# Fitting a helical minibinder to Mob1/phocein

How can a small protein cover exposed hydrophobic side chains while also satisfying the acidic and polar groups among them? That is the problem posed by this largely helical site on Mob1/phocein from Pyronemataceae.

Target sequence: MTSFINTIHQKSRPFKPKNSRGTSSYQLRQYAEQTLGSGSLRKVVKLPEGEDLDEWLAVNVVDFYNQINLLYGSITEFCSPTTCPEMKATDEFEYLWQDNNKYKRPTKMPAPEYIEHLMAWVQSNIDNEAVFPSRIGVHFPKNFQATVRQLVKRLFRVYAHIYCHHYPVIVALGLDPHMNTSFKHYVLFIKEFNLESGRDFYGPLSDMVDTILKTDN

Starting 64-residue binder: MNPILRKIFKDEGDFEKFEELKEELSRMYREFEESGDNTLEAFRAIQKVFYEELGHLLEVMRRR

All structures and binding outcomes here come from computation, and none has been measured. Each mutant is made from the best design so far, the current lead, and compared with it. Residues belong to the binder unless marked as the target's.

## F18G/F32L

Q: What happens when two helix 2 phenylalanines shrink?

A: F18G/F32L is predicted to impair binding. Phe18 rests against target Leu173 and Leu175, while Phe32 only grazes target Ser40. The mutant cannot be placed reliably. Lost hydrophobic cover is a plausible cause, but neither mutation is isolated.

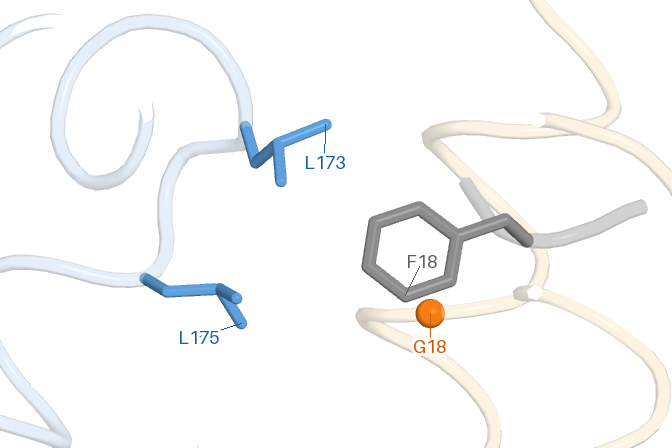
F18G beside target Leu173 and Leu175, with the old side chain gray, the new residue orange and the target blue. Throughout, dashed lines are the polar contacts of just the one model drawn; only those that persist from model to model count as bonds in the text.

## L5F/Y29F

Q: Does phenylalanine suit position 5 in helix 1 and position 29 in helix 2?

A: Computed binding goes down with L5F/Y29F. In the lead, Leu5 meets target Leu173 and Tyr29 meets target Leu36. The mutant's placement is uncertain, and either added bulk or the missing hydroxyl could be responsible.

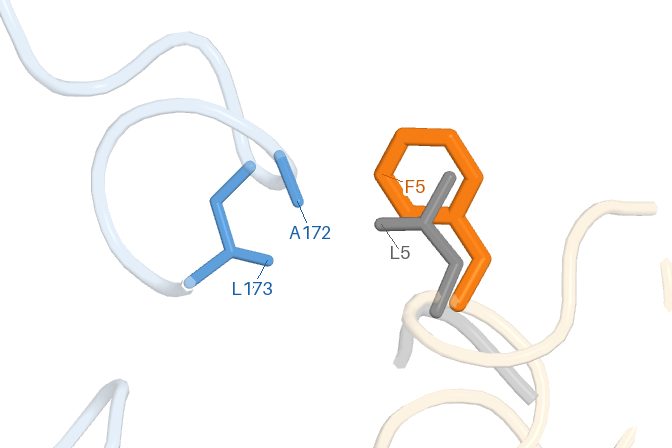
L5F overlaid on the lead's pose, near target Ala172 and Leu173.

## S26V

Q: What if a helix 2 serine becomes valine?

A: S26V is predicted to impair binding. Ser26 only brushes target Leu36, and no dependable pose emerges for the mutant, so contacts do not explain the result.

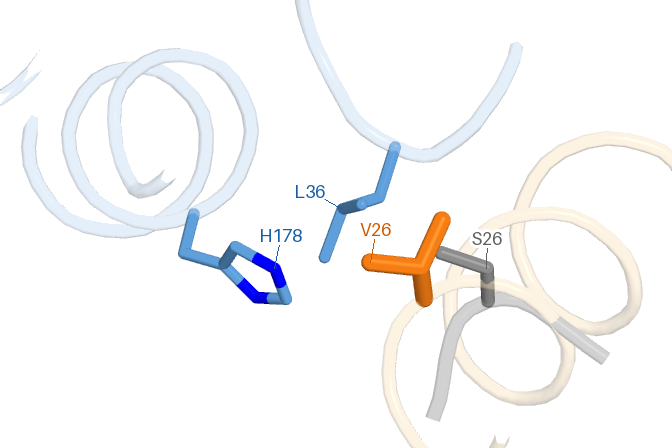
S26V overlaid on the lead's pose, near target Leu36 and His178.

## F18M/K22D

Q: How does helix 2 fare with a methionine and an aspartate?

A: F18M/K22D sends computed binding down. It replaces both the Phe18 ring and Lys22, which hydrogen-bonds to the backbone of target Leu173. The new pose is uncertain, but aspartate's carboxylate could not donate that bond.

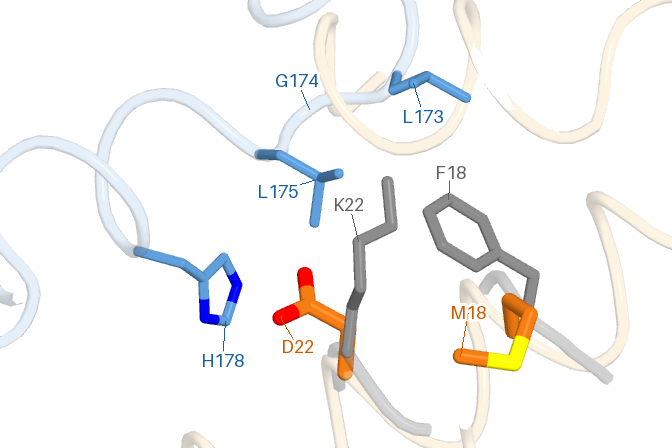
F18M/K22D overlaid on the lead's pose, near target Leu173, Gly174, Leu175 and His178.

## R62K

Q: Can lysine replace arginine near the end of helix 3?

A: Computed binding is about unchanged with R62K, and the lead stays. In a shifted pose, Lys62 keeps arginine's hydrogen bond to the backbone of target Gly73 and adds one to target Thr76. Either long, positive donor seems to serve.

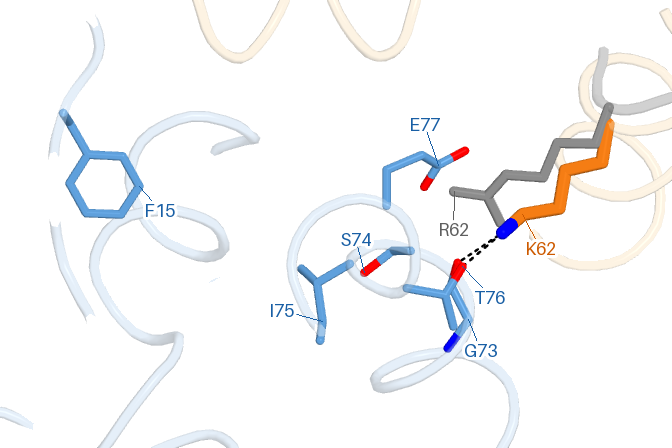
R62K near target Gly73, Ser74, Thr76 and Glu77.

## F18I

Q: What does isoleucine do at position 18?

A: F18I is predicted to impair binding, and leaves the pose unresolved. This single mutation suggests that hydrophobicity is not enough: the broad ring may cover target Leu173 and Leu175 better, consistent with the glycine and methionine mutants.

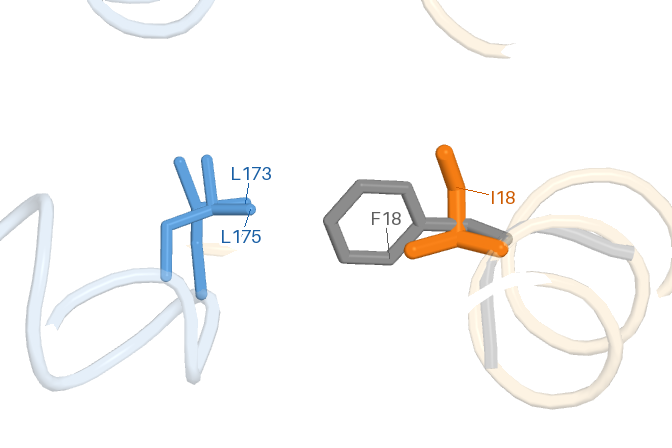
F18I overlaid on the lead's pose, near target Leu173 and Leu175.

## E33R/R44M

Q: What follows from reversing a charge in helix 2 and removing one in helix 3?

A: Computed binding goes down with E33R/R44M. Glu33 hydrogen-bonds to target Ser38, and Arg44 forms a salt bridge with target Asp63, which methionine cannot do. With no reliable mutant pose, either change could be at fault.

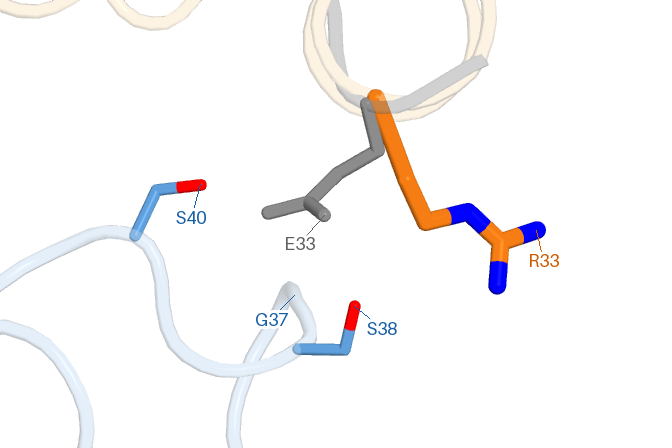
E33R overlaid on the lead's pose, near target Gly37, Ser38 and Ser40.

## F9I/E52R

Q: How about isoleucine in the loop after helix 1, with arginine in helix 3?

A: F9I/E52R is predicted to impair binding. Phe9 leans on target Leu173, whereas Glu52 has no consistent target partner. The mutant docks uncertainly, so the lost ring and reversed charge cannot be told apart.

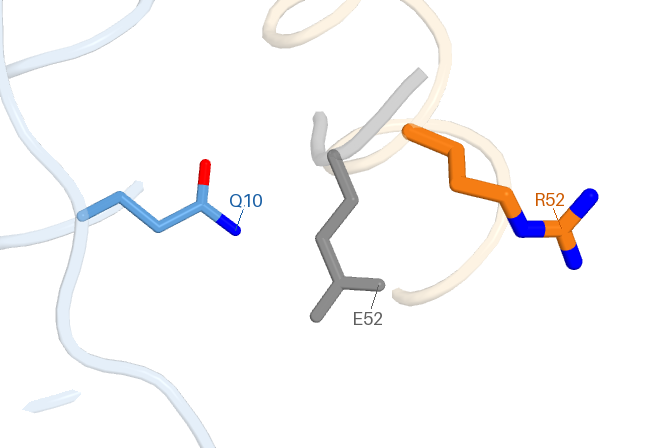
E52R near target Gln10.

## L25F

Q: What if a leucine midway along helix 2 becomes aromatic?

A: L25F is predicted to improve binding greatly, and becomes the current lead. Leu25 lies against target His178, yet Phe25 holds no persistent target contact. The binder shifts, and Arg44 gains contact with target Val59. The benefit may therefore be indirect, through how the helices sit.

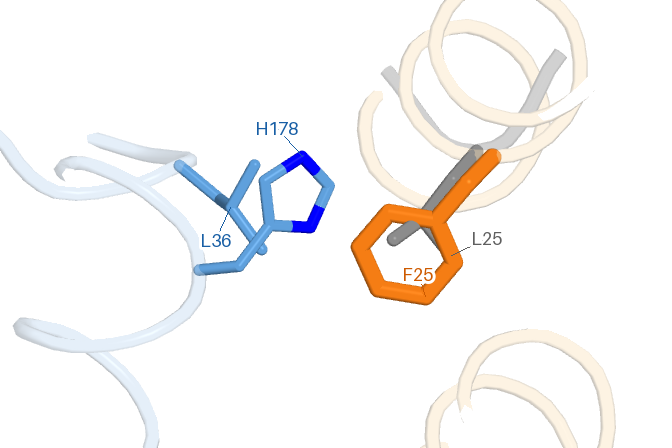
L25F near target Leu36 and His178.

## K17R

Q: Does exchanging one positive residue for another in helix 2 matter?

A: Computed binding goes down with K17R. Neither side chain engages the target consistently, so the contacts offer no explanation.

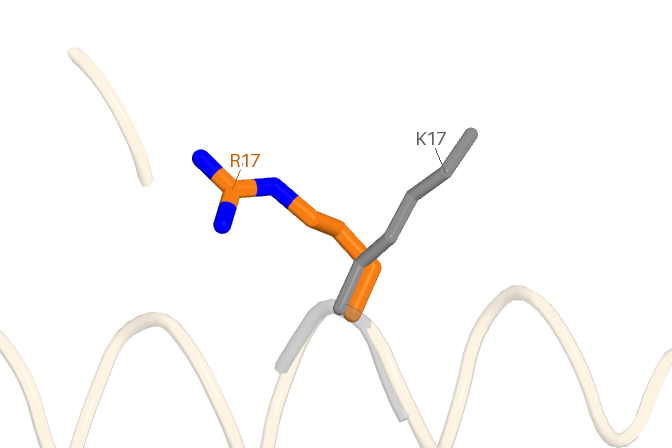
K17R, with no target residue close enough to draw.

## L40I/R44P

Q: How does helix 3 respond to isoleucine and proline?

A: L40I/R44P is predicted to impair binding. Ile40 keeps leucine's contact with target Val44 but loses target Trp56. Pro44 gives up the contact with target Val59 and the salt bridge to target Asp63, which Lys48 now pairs with. That replacement apparently falls short, and proline may also strain the helix.

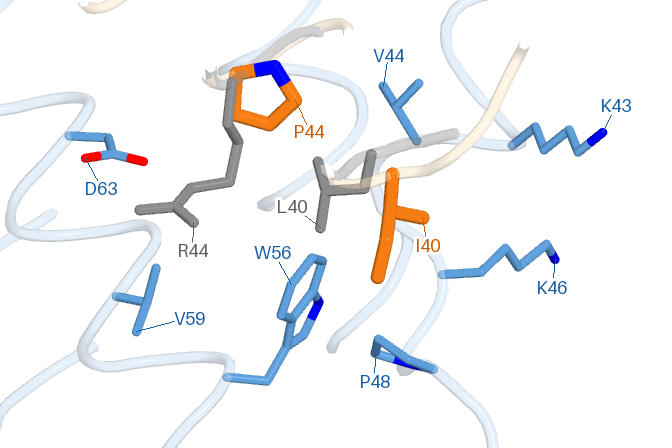
L40I/R44P near target Val44, Trp56, Val59 and Asp63.

## E33Q/R62E

Q: What if position 33 turns neutral and position 62 acidic?

A: Computed binding goes down sharply with E33Q/R62E, and no trustworthy pose remains. In the current lead, Glu33 hydrogen-bonds to the backbone of target Ser38 and Gly39. Arg62 bonds to the backbone of target Gly73 and forms a salt bridge with target Glu77. Both sites could be disturbed.

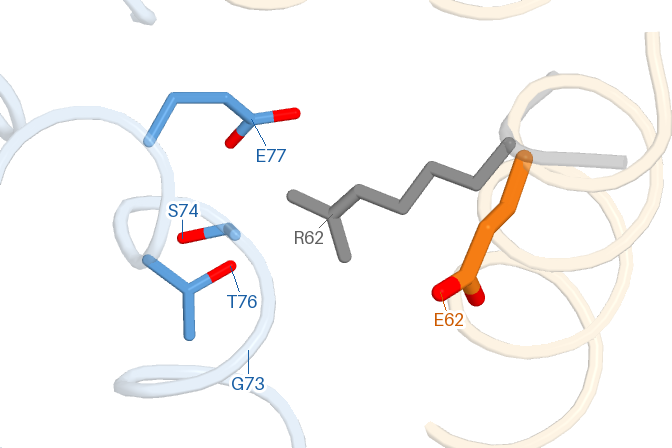
R62E from the double mutant, overlaid on the lead's pose near target Gly73 and Glu77.

## R62E

Q: What does that charge reversal do by itself?

A: R62E is predicted to impair binding severely, even without E33Q. The pose is again uncertain, but glutamate would lose arginine's hydrogen bond and probably repel target Glu77. This fits the tolerance for lysine.

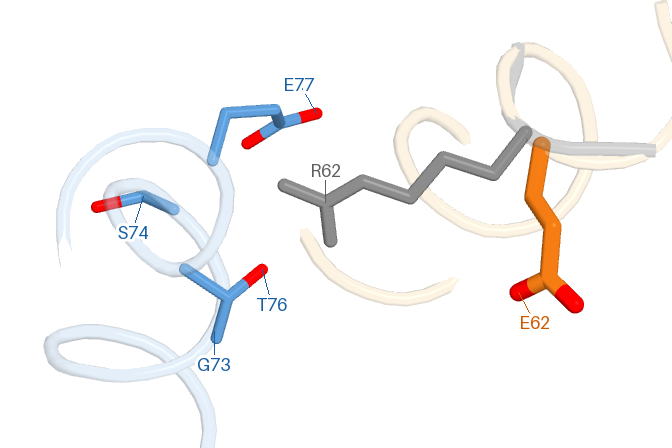
R62E alone, overlaid on the lead's pose near target Gly73 and Glu77.

## L5Y

Q: How does tyrosine fare in helix 1?

A: Computed binding goes down steeply with L5Y. Tyr5 still touches target Leu173 and adds hydrogen bonds to the backbone of target Ala172 and Leu173. But the binder shifts: Ile4 gains target Leu173, Phe9 loses it, and Lys7 leaves target Glu77. New hydrogen bonds evidently need not mean a better overall fit.

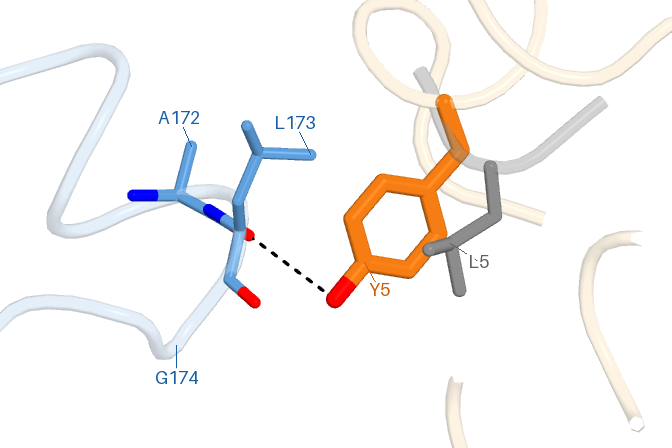
L5Y near target Ala172, Leu173 and Gly174.

## L54A/L58V

Q: What happens when two helix 3 leucines are shortened?

A: L54A/L58V is predicted to impair binding greatly. Leu54 skims target Leu70, and Leu58 sits against target Ser74. The mutant has no convincing placement. Shorter side chains may fail to reach the target or may loosen the binder's own core.

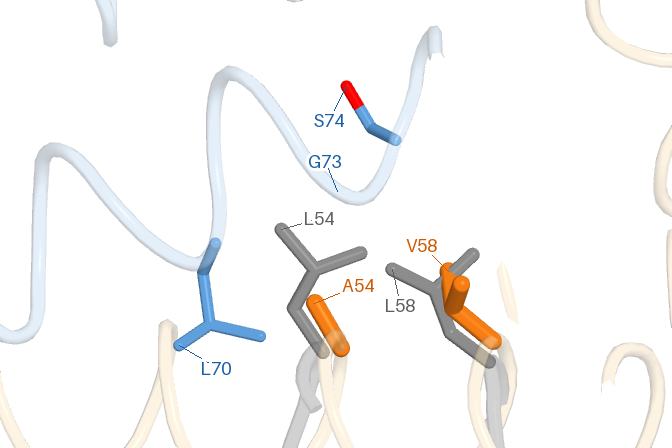
L54A/L58V overlaid on the lead's pose, near target Leu70, Gly73 and Ser74.

## L5M/F25V

Q: What comes of pairing methionine at position 5 with valine at 25?

A: Computed binding goes up sharply, and L5M/F25V becomes the current lead. Met5 keeps the contact with target Leu173, and Val25 reaches target His178. As the pose shifts, Asn2 hydrogen-bonds to the backbone of target Ala172, Ile4 meets target Leu173, and Leu54 settles against target Leu70.

Flexible methionine may ease this fit, but neither mutation can take sole credit. Lys7 and Phe9 lose the same contacts as in L5Y, so those losses alone are unlikely to explain that mutant's decline.

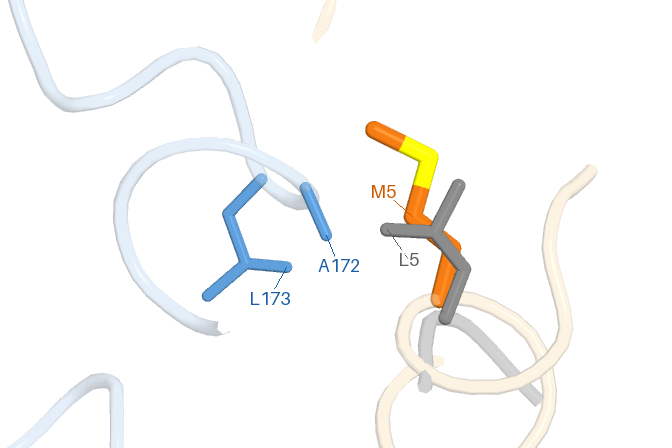
L5M near target Ala172 and Leu173.

## V25F/E53T

Q: What if phenylalanine returns to position 25 while a helix 3 glutamate becomes threonine?

A: V25F/E53T is predicted to improve binding, and takes the lead. Where valine met target His178, Phe25 spans target Pro177, His178 and Thr181. Thr53 also touches that histidine, whereas Glu53 had no stable target contact.

The binder moves again: Lys22 gains target Gly174 and Leu175, and Asn38 rests against target Ser40, while Ile4 leaves target Ala172 and Lys7 and Ile8 leave target Phe78. Fuller cover around the histidine may outweigh these losses, though the mutations are not separated.

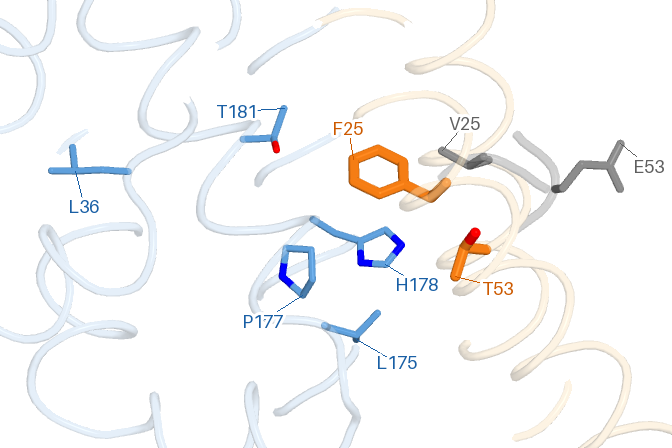
V25F/E53T near target Leu175, Pro177, His178 and Thr181.

## The resulting design

The best design overall carries L5M/L25F/E53T, and its computed binding is far above the start's, with a confidently modelled interface.

Final sequence: MNPIMRKIFKDEGDFEKFEELKEEFSRMYREFEESGDNTLEAFRAIQKVFYETLGHLLEVMRRR

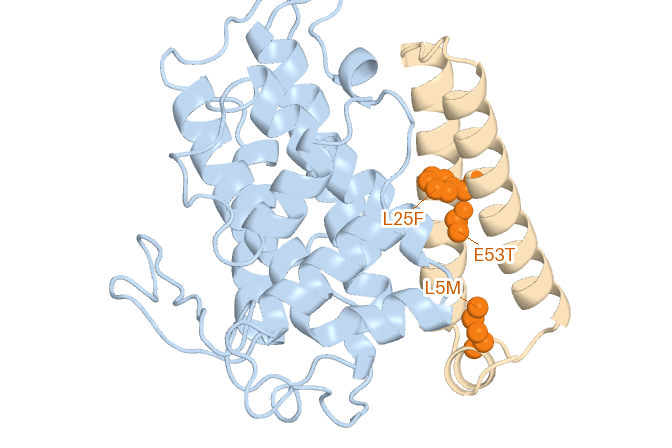
The final complex, with the target pale blue, the binder pale orange and the side chains changed by L5M/L25F/E53T as orange spheres.

## What this target wants from a binder

The predictions favor hydrophobic cover over target Leu173 and Leu175, from aliphatic Ile4 and Met5 and aromatic Phe18, with Lys22 donating a hydrogen bond to the nearby target backbone. Around target His178 they favor Phe25, Phe50, Thr53 and Leu54, although the contacts of position 25 depend on the rest of the design. Large side chains on helix 3 extend this surface: Leu40 on target Trp56, Phe43 on target Leu41 and Val44, and Tyr51 and Leu58 on target Leu70.

For polar contacts, the models favor an acceptor at position 33 for the backbone of target Ser38, Arg44 opposite target Asp63, and a positive C-terminal end near target Glu77, where Arg64 makes the final design's salt bridge.

They argue most clearly against glutamate at 62 and tyrosine at 5, and also against F18I, S26V and K17R. Shortening Leu54 and Leu58 or replacing Arg44 looks unfavorable too, though that evidence comes only from paired mutations.